Designing an antibody Fv against a DUF2190 family protein

Target sequence: MNVSLNGFRESMVTFEAEDGLTAGVPVKLTANGTAGPCADGDVFCGVAANERCGFAAVQLAGYACLPYDGTAPAVGYQNLCAAAGGKIKTAETGGRNLLVTDVDEAAQTCGIIL

Starting VH and VL, each numbered sequentially along its own chain: VH: QVQLQQSGAEVKKPGESLKISCEASGYTSINDLVGWVRQMPGKGLEWMGIILPARRVARYSPPFQGQVTITADRSITTAYLEWSSLKASDTAMYYCARHDPANIDEDYSPWGQGTLVTVSS VL: DIQMTQSPDSLAVSLGERATINCESSQTVPEGYEGRPKLAWYQQKPGQPPKLLISWGSTRASGVPDRFSGSGSGTSFTLTISSLQAEDVAVYYCQQHNFNSETFGQGTRLEIK

Backbone model:
């Protein structure tokens, strides 16, 4: 069962968006009030949900389902960071300690709690 | 529910300034965006621009860039559309509309009732 | 800017019959959440502000009857009213939004035949 982003609107904030920010990717803050896409290895603060005309809603807390790169993360608390291509991965160093609740290897996605 | 109340109809002369308002009431979010749309008499809808009122950041459709100013009052969820020097071609109905980007199943909803601006000598 | 062209400019349809309004964009309409196109449909009845019917290509807004449906992708989009009712007489607009701006189609006037 996948959890919809629709259930977590109260945990969202609208930011100005950097060029190239798209829905469904991990994001970081790049300036005062501005969110941008993560590079490989970046610590993400949230996930972009909806973007419009240089603005984006960013989910900062709650359940998110994201594509992973490479080896599937294990279920449980894992250190996670951004990967290339709008994905996430298990971080060898640094990252953000988050709960992985489910993994779908056929889809190459995982559920996390932000 | 959120409702948008626009300021009343205006009759102006070319060269005069004007500022019309769009006030949100009910439960509103500081994350909301407010768009402005022009409808010239007998014509279709034209997107003019959009503002994030909480941060007072606006974006404009190219034809309207430099022609109007979109502002907002941070203490009240009120957005404004302003002309420094009206032209007869500014005669139109002006709508504001709200969009909450956190609501991924929605688009502009609700809309204000419209403000008719008539510019004639 | 992406230009949006609707067809037809007007149409008349008998009560209970199917109405189809097309919207063609000059470029691929960008996709957002879940790969859904950034495209909406609005209804405007005489003397009223526009009302949201469909968001994200196919999602009906709250309170919109099931007879309204949206479909399409890329550059071609369709609004369908499966069984026309008298209250559906209006002008219908498609609208896309992208990173830089938003564009409405010119509108399609729907009347009862």
């Amino acid at each position: 069962m996948n959890v919809s982003l629709n259930g977590f609107r109260e945990s969202m904030v609208t930011f100005e968006a950097e060029d190239g920010l798209t829905a469904g990717v991990p994001v970081k803050l790049t300036a005062n009030g501005t969110a941008g896409p993560c590079a490989d290895g970046d610590v993400f603060c949230g996930v972009a949900a909806n973007e419009r005309c240089g603005f984006a809603a960013v989910q900062l807390a709650g359940y998110a389902c994201l594509p992973y790169d490479g080896t599937a993360p294990a279920v449980g608390y894992q250190n996670l960071c951004a990967a290339a291509g709008g994905k996430i991965k298990t971080a060898e160093t640094g990252g953000r300690n988050l709960l992985v609740t489910d993994v779908d290897e056929a889809a190459q996605t995982c559920g996390i709690i932000l | 529910q959120v409702q948008l109340q626009q300021s009343g109809a205006e009759v102006k002369k070319p060269g005069e300034s004007l500022k019309i308002s769009c006030e949100a009431s009910g439960y509103t979010s500081i994350n909301d965006l407010v768009g402005w749309v022009r409808q010239m008499p007998g014509k279709g809808l034209e997107w003019m621009g959009i503002i994030l009122p909480a941060r007072r950041v606006a974006r404009y459709s190219p034809p309207f860039q430099g022609q109007v100013t979109i502002t907002a009052d941070r203490s009240i969820t009120t957005a404004y559309l302003e002309w420094s020097s009206l032209k007869a071609s500014d005669t139109a109905m002006y709508y504001c509309a709200r969009h909450d980007p956190a609501n991924i199943d929605e688009d502009y909803s609700p809309w204000g009732q419209g403000t008719l601006v008539t510019v004639s000598s | 800017d992406i230009q949006m062209t609707q067809s037809p400019d007007s149409l008349a349809v008998s009560l209970g019959e199917r109405a189809t309004i097309n919207c063609e964009s000059s470029q691929t309409v960008p996709e957002g959440y879940e790969g859904r196109p950034k495209l909406a449909w609005y209804q405007q009845k005489p003397g009223q502000p526009p009302k949201l019917l469909i968001s994200w290509g196919s999602t009906r807004a709250s309170g919109v009857p099931d007879r309204f449906s949206g479909s399409g992708s890329g550059t071609s989009f369709t609004l369908t009213i499966s069984s026309l009712q008298a209250e559906d007489v209006a002008v219908y607009y498609c609208q896309q939004h992208n990173f830089n701006s938003e564009t409405f189609g010119q509108g399609t006037r729907l009347e009862i035949k």

All structures and binding effects described here are computed, and none has been tested by experiment.

Round 1. What follows from valine in place of VH Ile50, tryptophan in place of VH His99 and glycine in place of VL Glu102? Prediction: Affinity decreases, and the starting design remains the baseline. VH Val50 still rests on target Phe55, and VH Trp99 lies against target Asn50 as well as Arg52. Glycine, however, gives up the glutamate's salt bridge to Arg52 and its contact with target Cys53, whose backbone bond to VL Asn98 also disappears. Losing a charge partner for Arg52 is a plausible cause, though the edits are not separated.

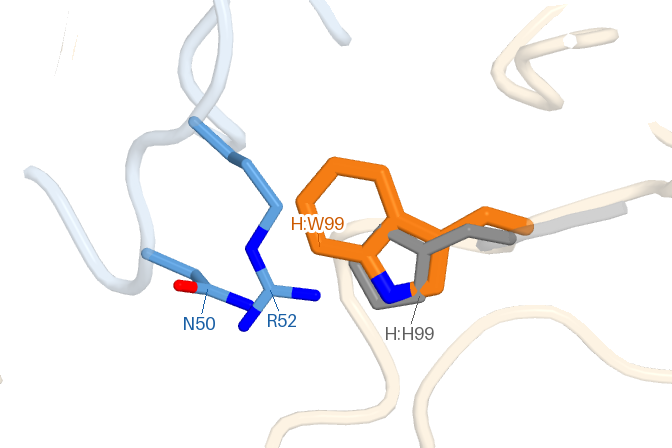
Tryptophan in place of VH His99 near target Asn50 and Arg52, with the old side chain gray, the new one orange and target residues blue. Throughout, dashed lines are the polar contacts of just the one model drawn; some don't hold up in repeat predictions, and the text doesn't count them.

Round 2. How does histidine in place of VL Phe99, in CDR-L3, affect binding? Prediction: Affinity increases, and this design becomes the baseline. Phenylalanine lies against target Ala17, Glu18, Asp19 and Gly54. Histidine keeps the backbone hydrogen bond with Gly54, still meets Glu18 and Asp19, and adds a hydrogen bond to target Glu51. A polar ring that can donate a hydrogen bond probably suits this acidic patch better than a hydrocarbon ring.

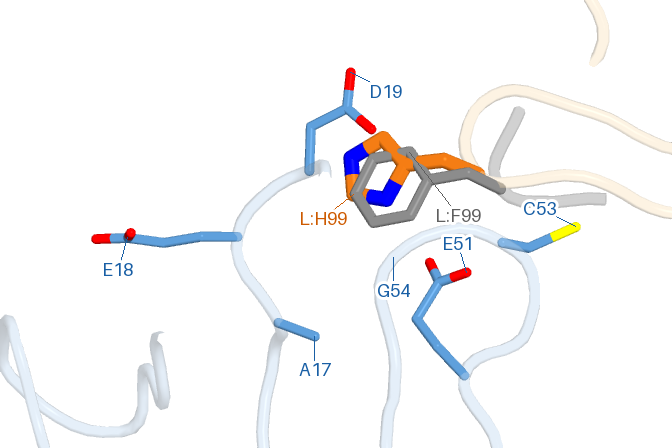
Histidine in place of VL Phe99, with target Ala17, Glu18, Asp19, Glu51 and Gly54.

Round 3. What happens with asparagine in place of VH Ile104 and lysine in place of VL Gly32? Prediction: The pair destabilizes the complex and is dropped. Both original residues only graze target Asn50. Both replacements hydrogen-bond to it, and the lysine also forms a backbone bond with target Ala23. Meanwhile, VL Tyr33 loses its backbone bond to Asn50, and VL His99 packs less against target Glu51. The contacts do not readily explain the decline, but new hydrogen bonds need not repay the cost of taking polar groups out of water.

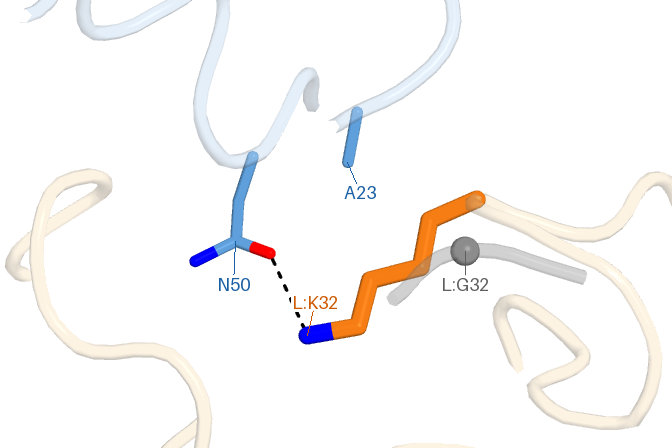
Lysine in place of VL Gly32, with target Ala23 and Asn50.

Round 4. What is the effect of leucine in place of VH Pro101 and threonine in place of VL Tyr33? Prediction: Affinity increases, and both edits enter the baseline. In CDR-H3, proline touches target Thr14 and Ala57. Leucine instead covers target Asn50, Phe55, Ala56 and Ala57, and its backbone hydrogen-bonds to Asn50. Threonine keeps the tyrosine's contact with target Ala23 but lacks its backbone bond to Asn50. The leucine's broader coverage of a largely nonpolar strand surface is the likelier benefit, although this round alone cannot show that.

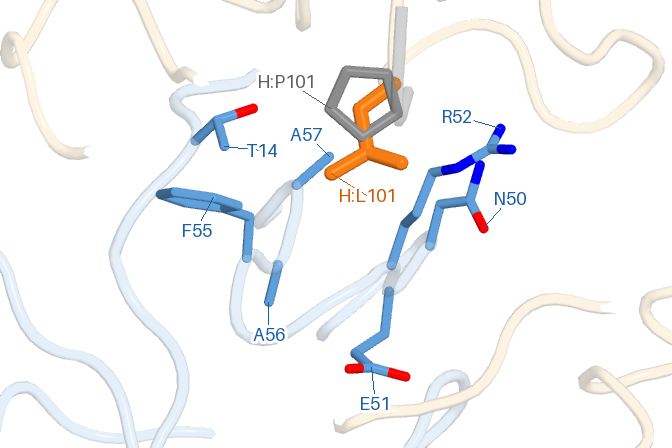
Leucine in place of VH Pro101, with target Thr14, Asn50, Phe55, Ala56 and Ala57.

Round 5. How does VH fare with lysine in place of Arg59, serine in place of Leu101 and methionine in place of Tyr108? Prediction: Affinity decreases sharply, so the baseline stands. Lysine keeps the arginine's contacts with target Gly54 and Phe55 and adds a salt bridge to target Glu16. But the small, polar serine hardly reaches the surface that leucine covers, and methionine loses the tyrosine's packing against target Arg52. These two losses probably outweigh the new charge pair.

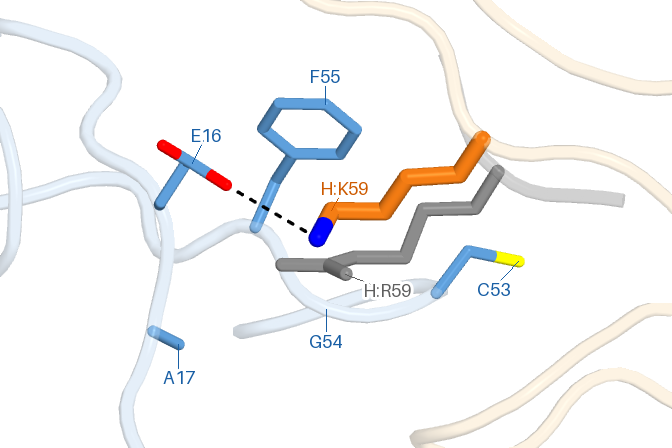
Lysine in place of VH Arg59, with target Glu16, Gly54 and Phe55.

Round 6. What comes of asparagine in place of VH Arg55, tyrosine in place of VL Asn100 and glycine in place of VL Ser101? Prediction: Together they stabilize the complex, and all are carried into the baseline. Asparagine gives up the arginine's contact with target Gly33 and only brushes target Glu16 and Phe55. At VL 100, a glancing contact with target Cys53 gives way to a tyrosine that lies against target Asp19 and hydrogen-bonds to it. Glycine, like the serine, scarcely meets Cys53. The tyrosine's reach toward the acidic loop may explain the gain, but its share is not isolated.

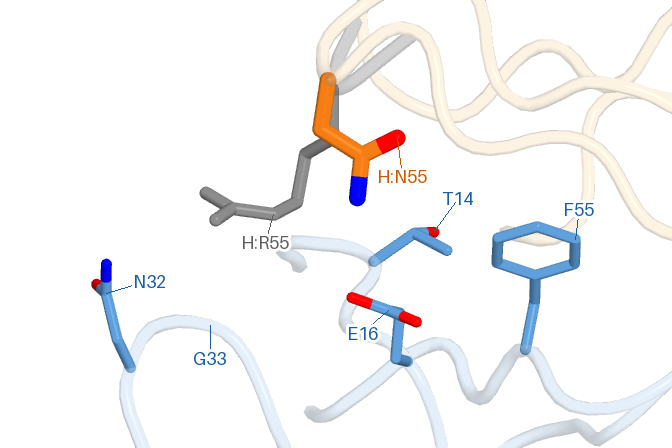
Asparagine in place of VH Arg55, with target Glu16, Gly33 and Phe55.

Round 7. Does glutamate in place of VH Asn103 alter binding? Prediction: Affinity is essentially unchanged, and the baseline keeps asparagine. That residue only skims target Arg9 and Asn50, while glutamate skims Asn50 alone. The added negative charge finds no steady partner in this model.

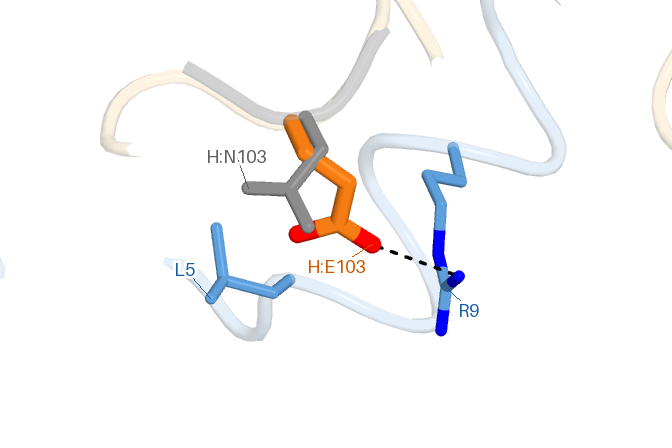
Glutamate in place of VH Asn103, with target Leu5 and Arg9.

Round 8. What results from glutamine in place of VH His99 and tryptophan in place of VH Ala102? Prediction: The complex is strongly destabilized, and neither edit is kept. Glutamine touches target Arg52 but lacks the histidine's hydrogen bond to it. Tryptophan extends the alanine's contact with target Met12 to Val13 and Ala57 and hydrogen-bonds to target Thr14. However, VH Asn31 loses its bond to the Met12 backbone, and VH Ile104 leaves target Ala49. The bulky ring may displace its neighbors, though the lost Arg52 bond could matter too.

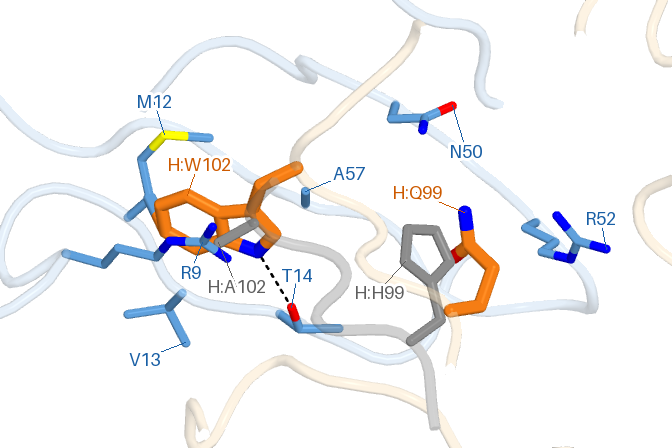
Tryptophan in place of VH Ala102 and glutamine in place of VH His99, with target Met12, Val13, Thr14, Arg52 and Ala57.

Round 9. What does threonine in place of VH Glu106 do? Prediction: Affinity stays about level, and the baseline is retained. Neither side chain makes lasting contact with the target, which probably explains why removing the charge matters so little.

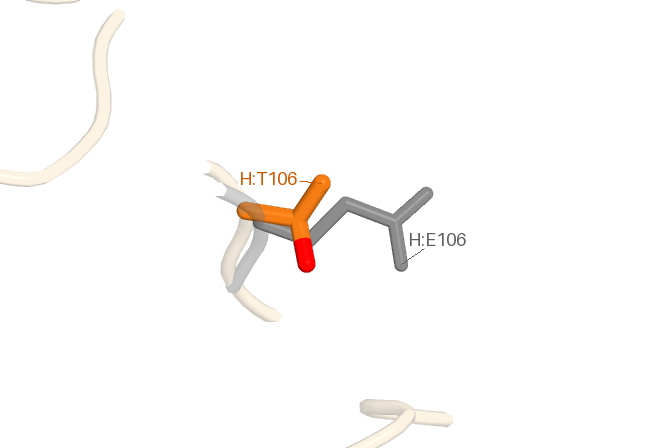
Threonine in place of VH Glu106, with no target residue near enough to draw.

Round 10. What if glutamate in place of VH Asn103 comes with leucine in place of VL Glu31 and tyrosine in place of VL Thr33? Prediction: Stability hardly shifts, so the baseline holds. This time VH Glu103 forms a salt bridge with target Arg9, as does VH Asp100. VL 31 stays clear of the target, and tyrosine, like threonine, only grazes target Ala23. Pairing with Arg9 seems to bring little, perhaps because water competes well for these charges.

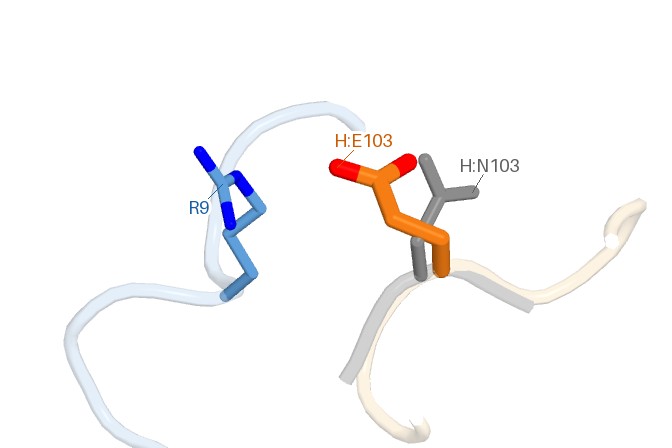
Glutamate in place of VH Asn103, with target Arg9.

Round 11. How does the complex respond to glycine in place of VH Arg56, serine in place of VH Asp107 and tyrosine in place of VL Thr33? Prediction: It is about as stable as before, and the edits are set aside. VH 56 has no persistent target contact in either form. Serine exchanges the aspartate's salt bridge to target Arg52 for a hydrogen bond, and VL Gln95 adds another. Tyrosine settles against target Ala23 and Gly24 without evident benefit.

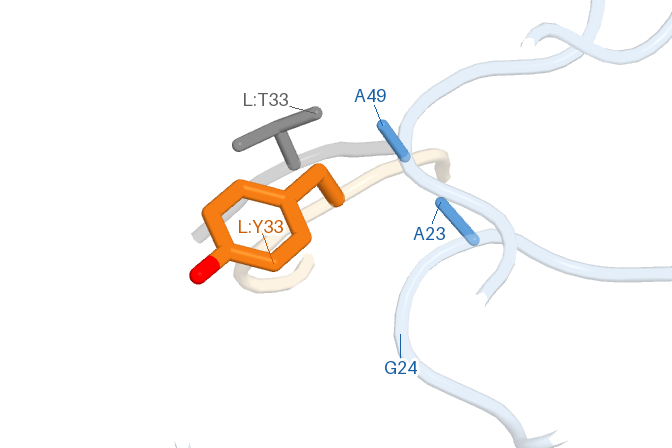
Tyrosine in place of VL Thr33, with target Ala23, Gly24 and Ala49.

Round 12. What about serine in place of VH Asp107 on its own? Prediction: There is no appreciable change in affinity, and aspartate stays in the baseline. Again, hydrogen bonds from VH Ser107 and VL Gln95 replace the salt bridge to target Arg52. Neutral partners can apparently stand in for this charge, at least with VL Glu102 still present.

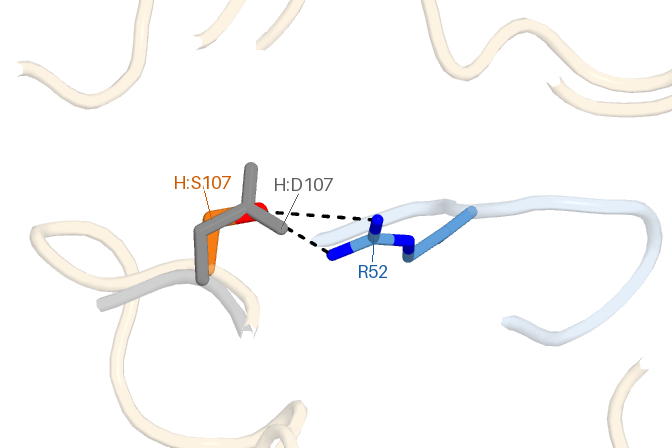
Serine in place of VH Asp107, with target Arg52.

Round 13. What happens on returning to proline in place of VH Leu101? Prediction: Affinity decreases, so the baseline keeps leucine. Proline touches target Thr14 and Ala57 but gives up the packing on target Asn50, Phe55 and Ala56 and the backbone bond to Asn50. VH His99 also loses its hydrogen bond to target Arg52. This single edit isolates the leucine's value and supports the reading of round 4.

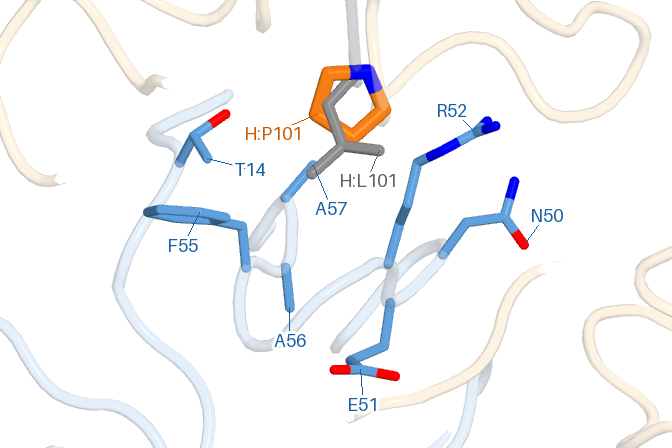
Proline in place of VH Leu101, with target Thr14, Asn50, Phe55, Ala56 and Ala57.

Round 14. What is the outcome with tryptophan in place of both VH Leu33 and VL Glu102? Prediction: A large decrease in affinity leaves the baseline as it is. VH Trp33 keeps the leucine's contact with target Arg52 but loses target Phe55. VL Trp102 still touches target Cys53 but cannot form the glutamate's salt bridge. Arg52 also loses its bonds to VH His99 and VH Asp107, turning to VH Glu106 and VL His97. The large rings probably disrupt the arginine's surroundings more than these new partners can offset.

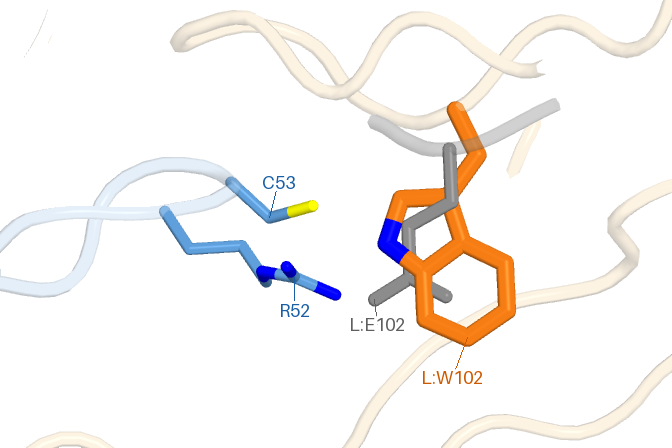
Tryptophan in place of VL Glu102, with target Arg52 and Cys53.

Round 15. How is binding affected by histidine in place of VH Asp107, serine in place of VL Trp56 and tyrosine in place of VL Gly101? Prediction: The combination destabilizes the complex and is not adopted. Histidine loses the salt bridge to target Arg52 and, unlike serine in round 12, supplies no hydrogen bond. VL Ser56 lacks the tryptophan's packing against target Asn50, while VL 101 remains at the fringe of target Cys53. Either loss could account for the decline.

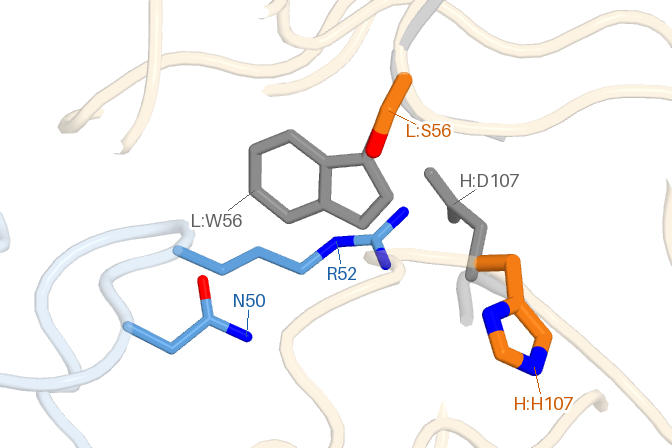
Histidine in place of VH Asp107 and serine in place of VL Trp56, with target Asn50 and Arg52.

Round 16. Does glutamine in place of VH Asn103 make a difference? Prediction: Affinity remains much the same, and so does the baseline. The longer amide only brushes target Asn50, much as asparagine brushes Asn50 and Arg9, which suggests a peripheral position tolerant of polar residues.

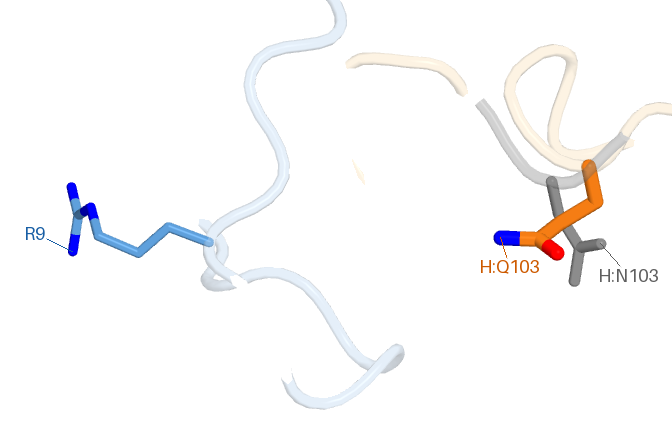
Glutamine in place of VH Asn103, with target Arg9.

The best design overall comes from round 6, with a confidently modeled interface and far higher predicted affinity than the start. It carries VH Asn55 and Leu101, and VL Thr33, His99, Tyr100 and Gly101.

Final sequences: VH: QVQLQQSGAEVKKPGESLKISCEASGYTSINDLVGWVRQMPGKGLEWMGIILPANRVARYSPPFQGQVTITADRSITTAYLEWSSLKASDTAMYYCARHDLANIDEDYSPWGQGTLVTVSS VL: DIQMTQSPDSLAVSLGERATINCESSQTVPEGTEGRPKLAWYQQKPGQPPKLLISWGSTRASGVPDRFSGSGSGTSFTLTISSLQAEDVAVYYCQQHNHYGETFGQGTRLEIK

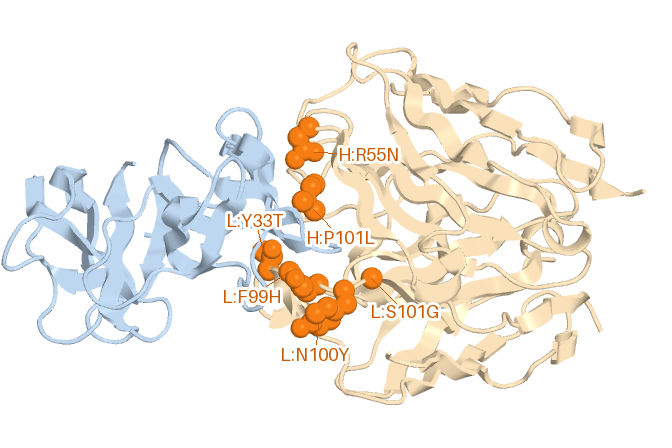
The final complex, with the target pale blue, the binder pale orange and side chains that differ from the start shown as orange spheres.

The predictions favor a binder centered on the target stretch from Asn50 to Ala57. VH 101 is best served by leucine, a nonpolar side chain long enough to cover Phe55 and its neighbors. The acidic patch of target Glu18, Asp19 and Glu51 favors rings that donate hydrogen bonds: histidine at VL 99 and, less certainly, tyrosine at VL 100. Target Arg52 appears to want polar partners from VL Glu102, VH His99 and aspartate or serine at VH 107, with VH Leu33 and Tyr108 packed alongside. VH Asn31 also bonds to the target strand at Met12 and Thr14, although no round varies it.

The models argue against proline at VH 101. Evidence from combined edits also discourages serine there, removing the acid at VL 102, and tryptophan at VH 33, 99 or 102. Edits at VH 103 and 106 offer little, and extra contacts at the edge of the site do not by themselves raise predicted affinity.